Engineer: A polar asparagine stands out among the leucines and isoleucines of this helical site on a Bacteroidota anti-sigma factor antagonist. The binder is a nanobody, and both chains are numbered sequentially.

Target: MAFEQHISELSGFPCFSWSGNLLEKNQINETLLKAEHYAAEGKTKWMFNLTALQHLNSSGLNALIQLLTKARNAGGEAVLFGLNTRTREILTMTKLVSIFKVVDCAEDAVEFLNSN

Starting binder: QVQLQESGGGLVQAGGSLRLSCAASGTLFDVLAMGWYRQAPGKERELVASIFPAGLALYADSVKGRFTISRDNAKNTVYLQMNSLKPEDTAVYYCAVQKFIVGGRARLYYYWGQGTQVTVSS

Structure prediction before any mutation:
């Protein structure tokens, strides 16, 4: 399944929704450009909807890390939701589950970002 | 294939400092992280510190505040600055490259350097 991204806003927070397979760093170039524009506007609290993400490798993980680091370096935060079992196992085995903020659904993500 | 070249180990007095370096070469496009592990005699190899390309660093609790990992992405080289060294830090330190490979099953693969001895005396 080809990688696709959809960018929206939920409760004033940018939401990056990804589907398919994230296997190469250049697949998130549009996400990176949009994230830079949001940061320049002072919007540095971001949601990542991974509900339709099927596969993720080391290049995809590093791309995600780049985006999360960009949010935090801008003084904001990022939150992931919609992880399937495989993606959660990947974050656990790589020990990234303790670094990334992971919640179950969009509503929990909004609550987290409103409090942080 | 990944080749790793460590340097910087040696003998140091307790309270002293050492800086380890490790240059990586070969096929690096799917590297997840680079880092340092250590193995004392009779013990299992354990994580000391790891770092991702974007600069996110993870540390073992036993070294937090004393050790700092850094990365030069252009040179594919990682460094471990070890301050306030203790006799308990005595071990062979291994540079590692961690690849995350997705096949039928997601797996972490490690490529290891030859190791460099760090000995901390009282």
């Amino acid at each position: 399944m080809a990688f696709e991204q959809h960018i929206s806003e939920l409760s004033g927070f940018p939401c990056f929704s990804w589907s398919g397979n994230l296997l190469e760093k250049n697949q998130i170039n549009e996400t990176l450009l949009k994230a830079e524009h949001y940061a320049a506007e002072g919007k540095t609290k971001w949601m990542f909807n991974l509900t339709a993400l099927q596969h993720l490798n080391s290049s995809g993980l590093n791309a995600l890390i780049q985006l999360l680091t960009k949010a935090r370096n801008a003084g904001g935060e990022a939150v992931l939701f919609g992880l399937n079992t495989r993606t959660r196992e990947i974050l656990t085995m790589t020990k990234l589950v303790s670094i990334f903020k992971v919640v179950d659904c969009a509503e929990d993500a909004v609550e987290f970002l409103n409090s942080n | 294939q990944v080749q790793l070249q460590e340097s910087g180990g040696g003998l140091v007095q307790a309270g002293g400092s050492l800086r380890l370096s490790c240059a990586a070469s070969g096929t690096l496009f799917d590297v997840l992280a680079m880092g340092w592990y250590r193995q004392a005699p009779g013990k299992e190899r354990e994580l000391v510190a790891s770092i991702f390309p974007a600069g996110l660093a993870l540390y073992a609790d036993s070294v937090k505040g004393r050790f700092t990992i850094s990365r030069d992405n252009a040179k594919n080289t990682v460094y471990l600055q070890m301050n306030s060294l203790k006799p308990e830090d005595t071990a062979v330190y291994y540079c590692a490259v961690q690849k995350f490979i997705v096949g039928g099953r997601a797996r972490l693969y490690y490529y290891w350097g030859q190791g460099t001895q760090v000995t901390v005396s009282s």

Analyst: That asparagine is the target's N62. All structures and outcomes here are computed, not measured. Each step is compared with the template, the best design so far.

Engineer: Does D30S+L56F in the binder help or hurt?

Analyst: It hurts badly, by prediction. D30 in CDR1 grazes target S58, and L56 in CDR2 rests on target I65 and I99. The variant has no reliable placement, so its contacts cannot implicate either substitution.

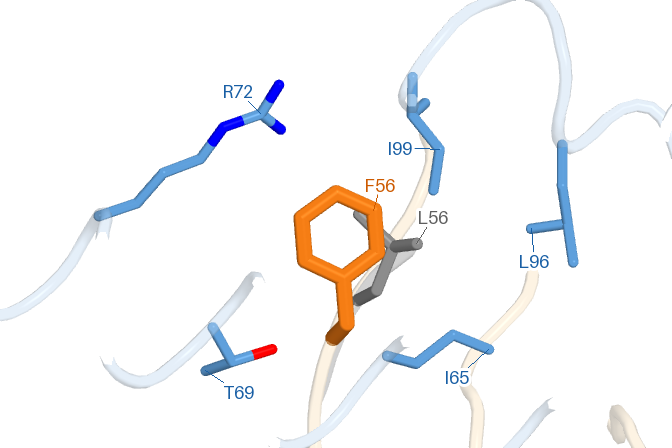
L56F near target I65, L96 and I99, with the old side chain gray, the new one orange and target residues blue. These views use one predicted model apiece and draw its polar contacts as dashes; the discussion ignores those that don't recur across predictions.

Engineer: Is F100I+Y109L worth making?

Analyst: Probably, yes. A large gain in binding is predicted, and this becomes the template. In CDR3, I100 keeps the phenylalanine's contacts with target L61 and I90, gives up N57 and M93, and adds a backbone hydrogen bond to S58. Binder D30 gains hydrogen bonds to target S59. The smaller side chain may seat the loops better. Position 109 makes no lasting contact either way, though it could contribute indirectly.

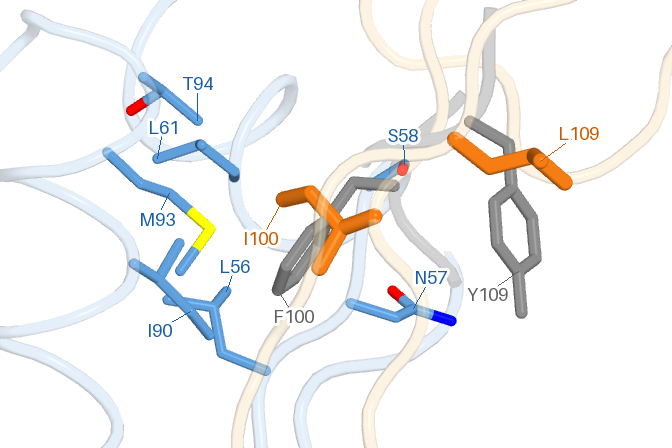
F100I+Y109L with target S58, L61, I90 and M93.

Engineer: Should I prioritize V102I?

Analyst: No particular reason; predicted binding is about unchanged. This CDR3 side chain trades glancing contact with target L56 and R86 for packing against N57, apparently an even exchange. The template keeps valine.

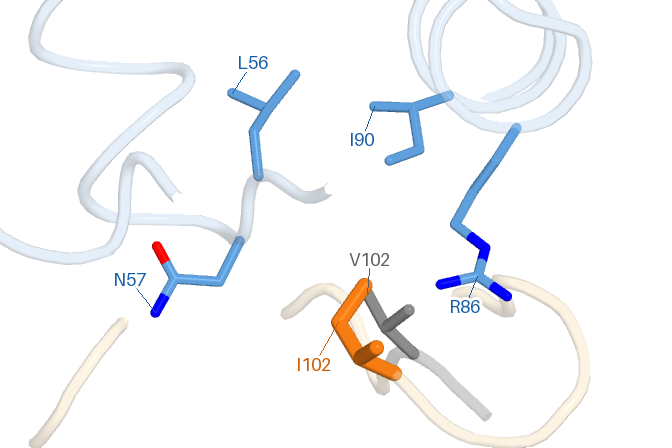
V102I beside target L56, N57 and R86.

Engineer: Does F52T+L108Y impair binding?

Analyst: Yes, severely, in the prediction. Binder F52 covers target I65 and L96, while L108 lies against M93. Both substitutions bring hydroxyls to greasy surfaces, and threonine also removes a ring. Either could matter, but the variant's position is too uncertain to say.

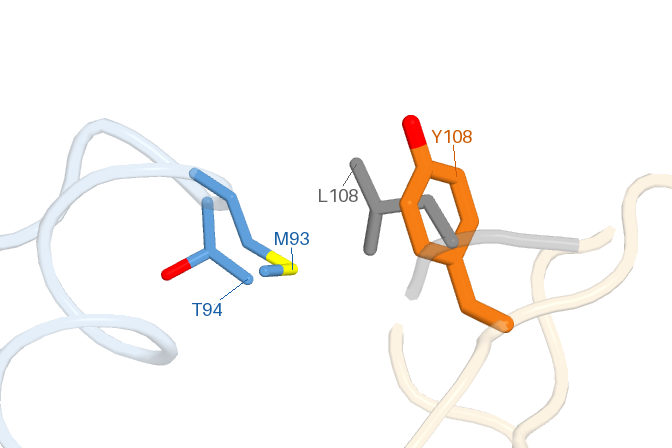
L108Y near target M93 and T94, with the variant laid onto the earlier design's pose.

Engineer: In which direction does V31P+L32I push binding?

Analyst: Sharply downward, as modelled. Both CDR1 residues lose their backbone hydrogen bonds to target N62, and I32 also leaves target L61. Proline has no amide hydrogen and isoleucine branches near the backbone, so either could disturb this loop's fit.

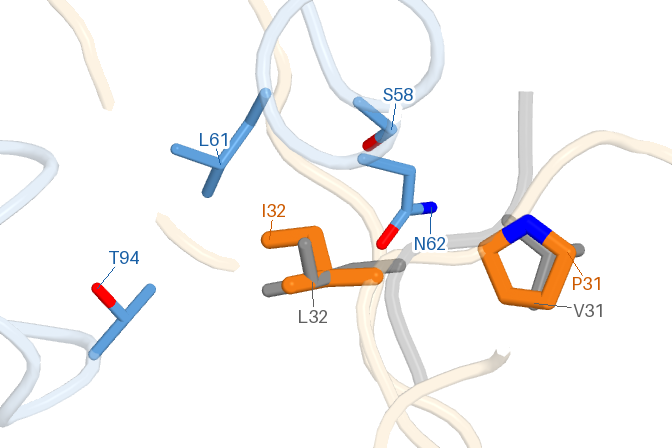
V31P+L32I facing target S58, L61, N62 and T94.

Engineer: Does P53S+I101V favour binding or disfavour it?

Analyst: The prediction favours it, and both join the template. P53 in CDR2 only leans on target N62, whereas S53 and its neighbour A54 both bond to it through their backbones. Binder F52 gains target T94 as L32 loses it. Removing proline plausibly frees the backbone to meet N62, although position 101, without steady contact before or after, may share the credit.

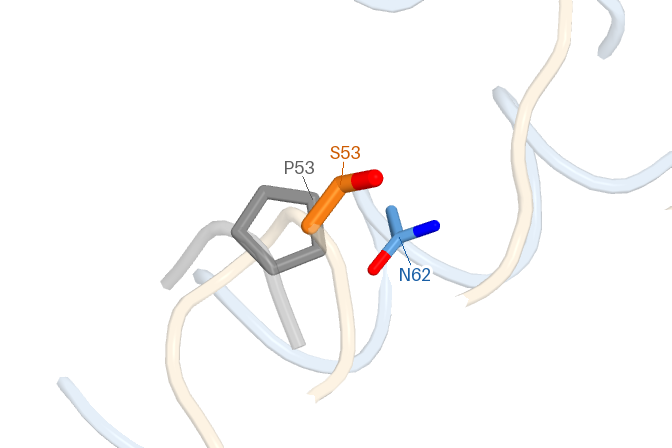
P53S beside target N62.

Engineer: Does F52Y+L58F help or hurt?

Analyst: It is predicted to hurt greatly. Y52 keeps target I65 and L96 but swaps packing on T94 for a hydrogen bond to its backbone. Binder position 58 touches target I99 either way. Burying a hydroxyl may cost more than that bond repays, or F58 may be too bulky.

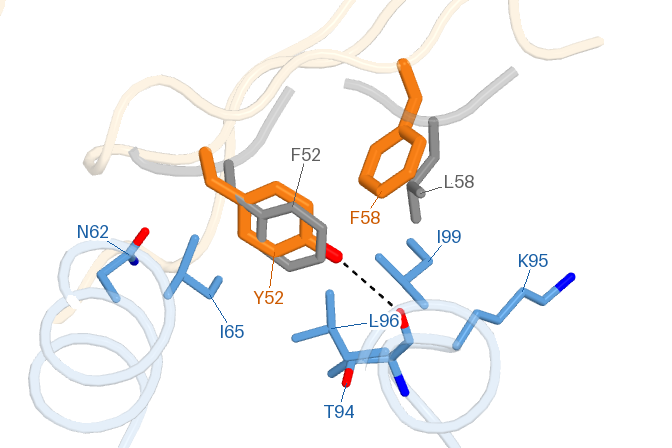
F52Y+L58F near target I65, T94, L96 and I99.

Engineer: I'm considering L56F+L58F. Worth it?

Analyst: Probably not; binding is predicted to fall. Binder position 56 moves from target I65 to I99, which F58 also touches, and binder F52 loses target T94. Two added rings may crowd CDR2.

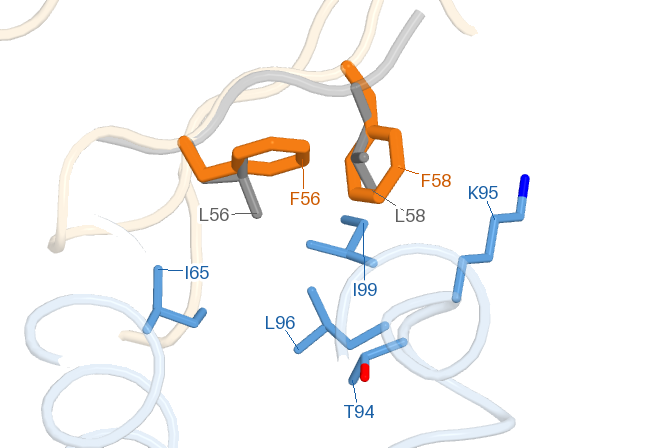
L56F+L58F with target I65, T94 and I99.

Engineer: Should V31F+L58F be a priority?

Analyst: No, expected binding falls. F31 loses valine's backbone bond to target N62 and only brushes the surface. F58 adds target K95 to its I99 contact, and binder S53 gains a bond to N62, evidently without compensating. L58F is always paired, so its own cost remains uncertain.

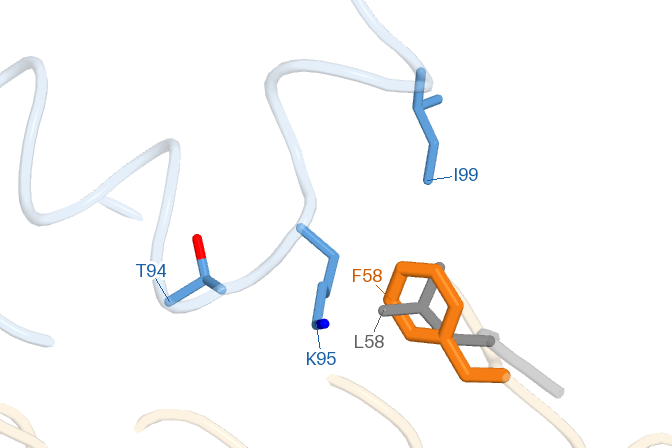
L58F beside target T94, K95 and I99.

Engineer: Does A54Y impair binding?

Analyst: Yes, the predicted loss is large. Tyrosine reaches target Q66 and T69 and hydrogen-bonds to Q66. However, binder positions 32, 53 and 54 all lose backbone bonds to target N62, and F52 leaves T94. The ring seems to gain outlying contacts by displacing central ones.

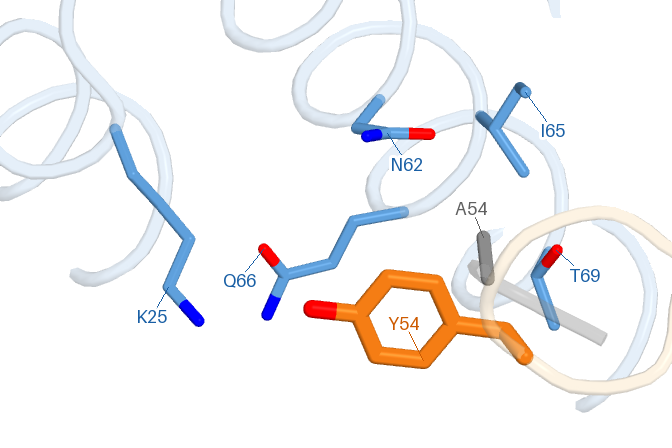
A54Y near target N62, I65, Q66 and T69, with the old binder laid onto the new pose.

Engineer: Which way does L56I push binding?

Analyst: Steeply downward, in the prediction. Isoleucine keeps target I65 and adds I99, while binder V102 loses target R86. These modest shifts do not explain so large a drop.

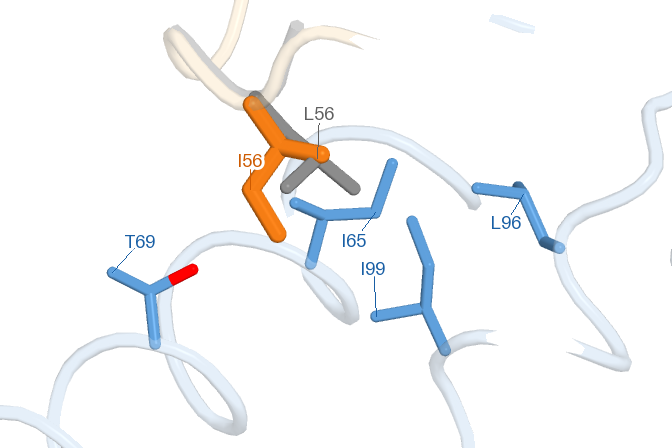
L56I beside target I65, L96 and I99.

Engineer: Does L108F favour binding or disfavour it?

Analyst: It favours predicted binding and enters the template. Leucine touches only target M93, whereas phenylalanine spans I90, M93 and T94, probably covering this largely nonpolar patch better. CDR3 also readjusts: V101 replaces G103 in a backbone bond to target R86, and binder R105 loses its salt bridge with target E89.

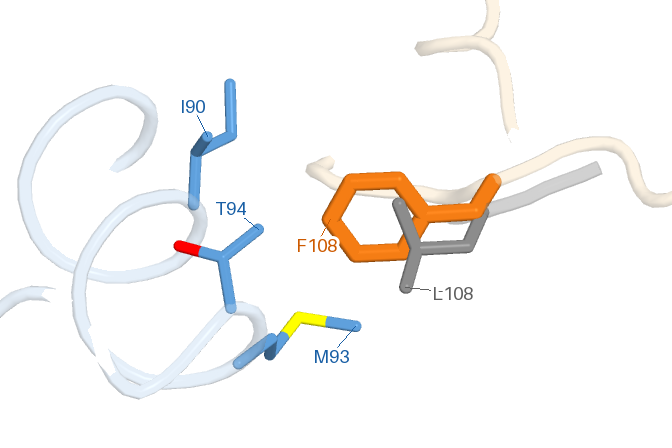
L108F against target I90, M93 and T94.

Engineer: Does A54F help or hurt?

Analyst: It hurts, as computed. The ring touches target N62 and Q66 but gives up alanine's I65 contact and backbone bond to N62. Binder F52 again loses target T94. With tyrosine also unfavourable, bulk is the likely problem.

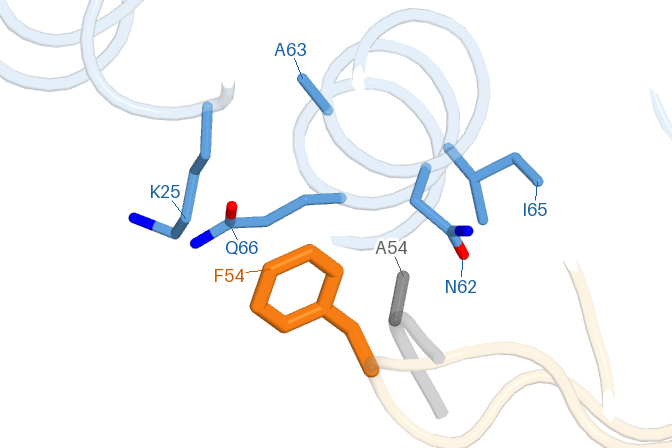
A54F near target N62, I65 and Q66.

Engineer: Is L56M+F108Y worth a try?

Analyst: Probably not; predicted binding falls a long way. M56 keeps target I65 but exchanges target F100 for I99. Y108 keeps target I90 and M93 but loses T94, and binder V101 loses its bond to R86. Methionine's flexibility or tyrosine's polarity could be responsible.

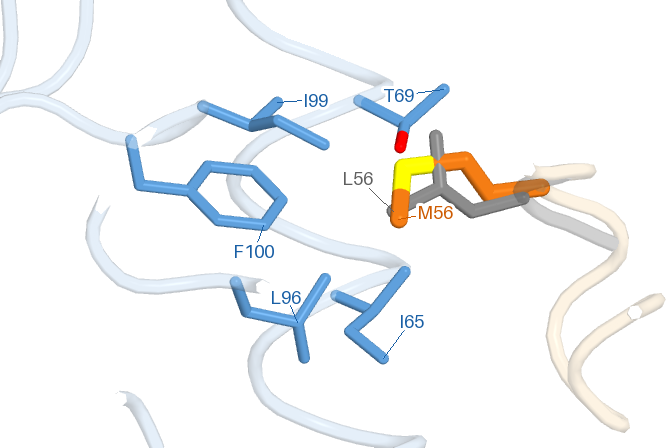
L56M with target I65, I99 and F100.

Engineer: Should I prioritize L32T+G103R?

Analyst: No, expected binding drops sharply. L32 rests on target S58 and L61 and bonds to N62, while G103 skims target R86. Threonine offers less nonpolar surface, and arginine could repel R86 or strain the loop. With no dependable pose, these remain guesses.

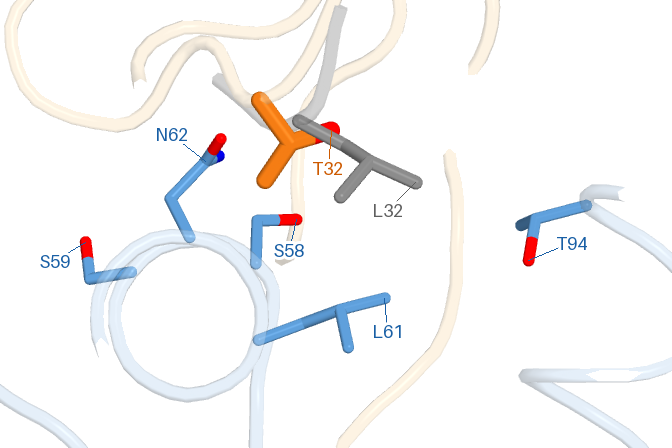
L32T near target S58, L61 and N62, with the variant laid onto the earlier design's pose.

Engineer: Does R105K+F108Y impair binding?

Analyst: Yes, heavily, by prediction. K105 loses arginine's faint contact with target R86. Y108 trades target T94 for E89, and binder D30 loses hydrogen bonds to target N57 and S58. Tyrosine at 108 accompanies a large loss whenever it appears, which makes its hydroxyl suspect, though it is never tested alone.

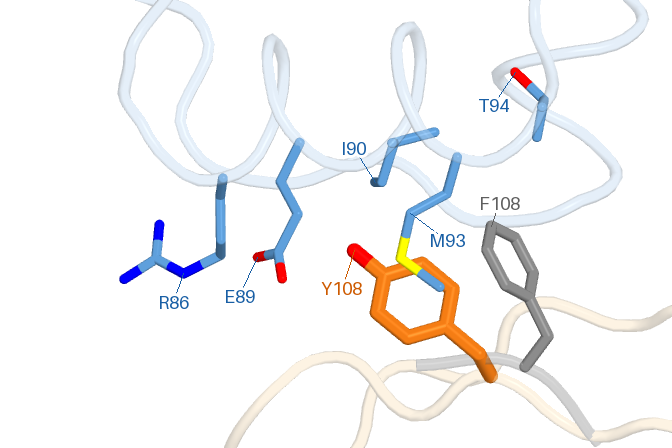
F108Y beside target E89, I90, M93 and T94.

Engineer: Which design is best overall, and what does this target want?

Analyst: The best carries P53S+F100I+I101V+L108F+Y109L. Its modelled interface is confident, and its predicted binding is far better than at the start.

Final binder: QVQLQESGGGLVQAGGSLRLSCAASGTLFDVLAMGWYRQAPGKERELVASIFSAGLALYADSVKGRFTISRDNAKNTVYLQMNSLKPEDTAVYYCAVQKIVVGGRARFLYYWGQGTQVTVSS

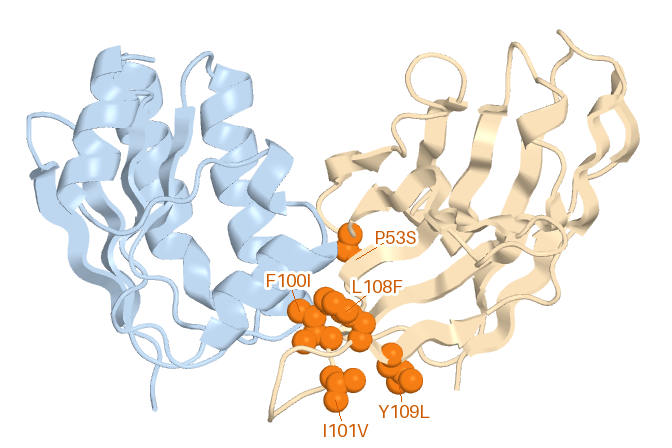
The final complex, with the target pale blue, the binder pale orange and side chains changed from the start as orange spheres.

The predictions favour a binder that surrounds target N62 with backbone hydrogen bonds from positions 31, 32, 53 and 54, with serine at 53 and a small alanine at 54. Binder D30 supplies polar contacts to target N57, S58 and S59, and the CDR3 backbone meets R86.

Around these, they favour closely fitted nonpolar side chains: binder L32 and I100 on target L61, F52 on I65, T94 and L96, L56 on I65, L58 on I99, and F108 on I90, M93 and T94.

They argue against rings at 54 and isoleucine at 56. Less directly, since the evidence comes from paired substitutions, they discourage hydroxyls at 52 and 108, phenylalanine at 56 or 58, methionine at 56, and changes at 31 and 32.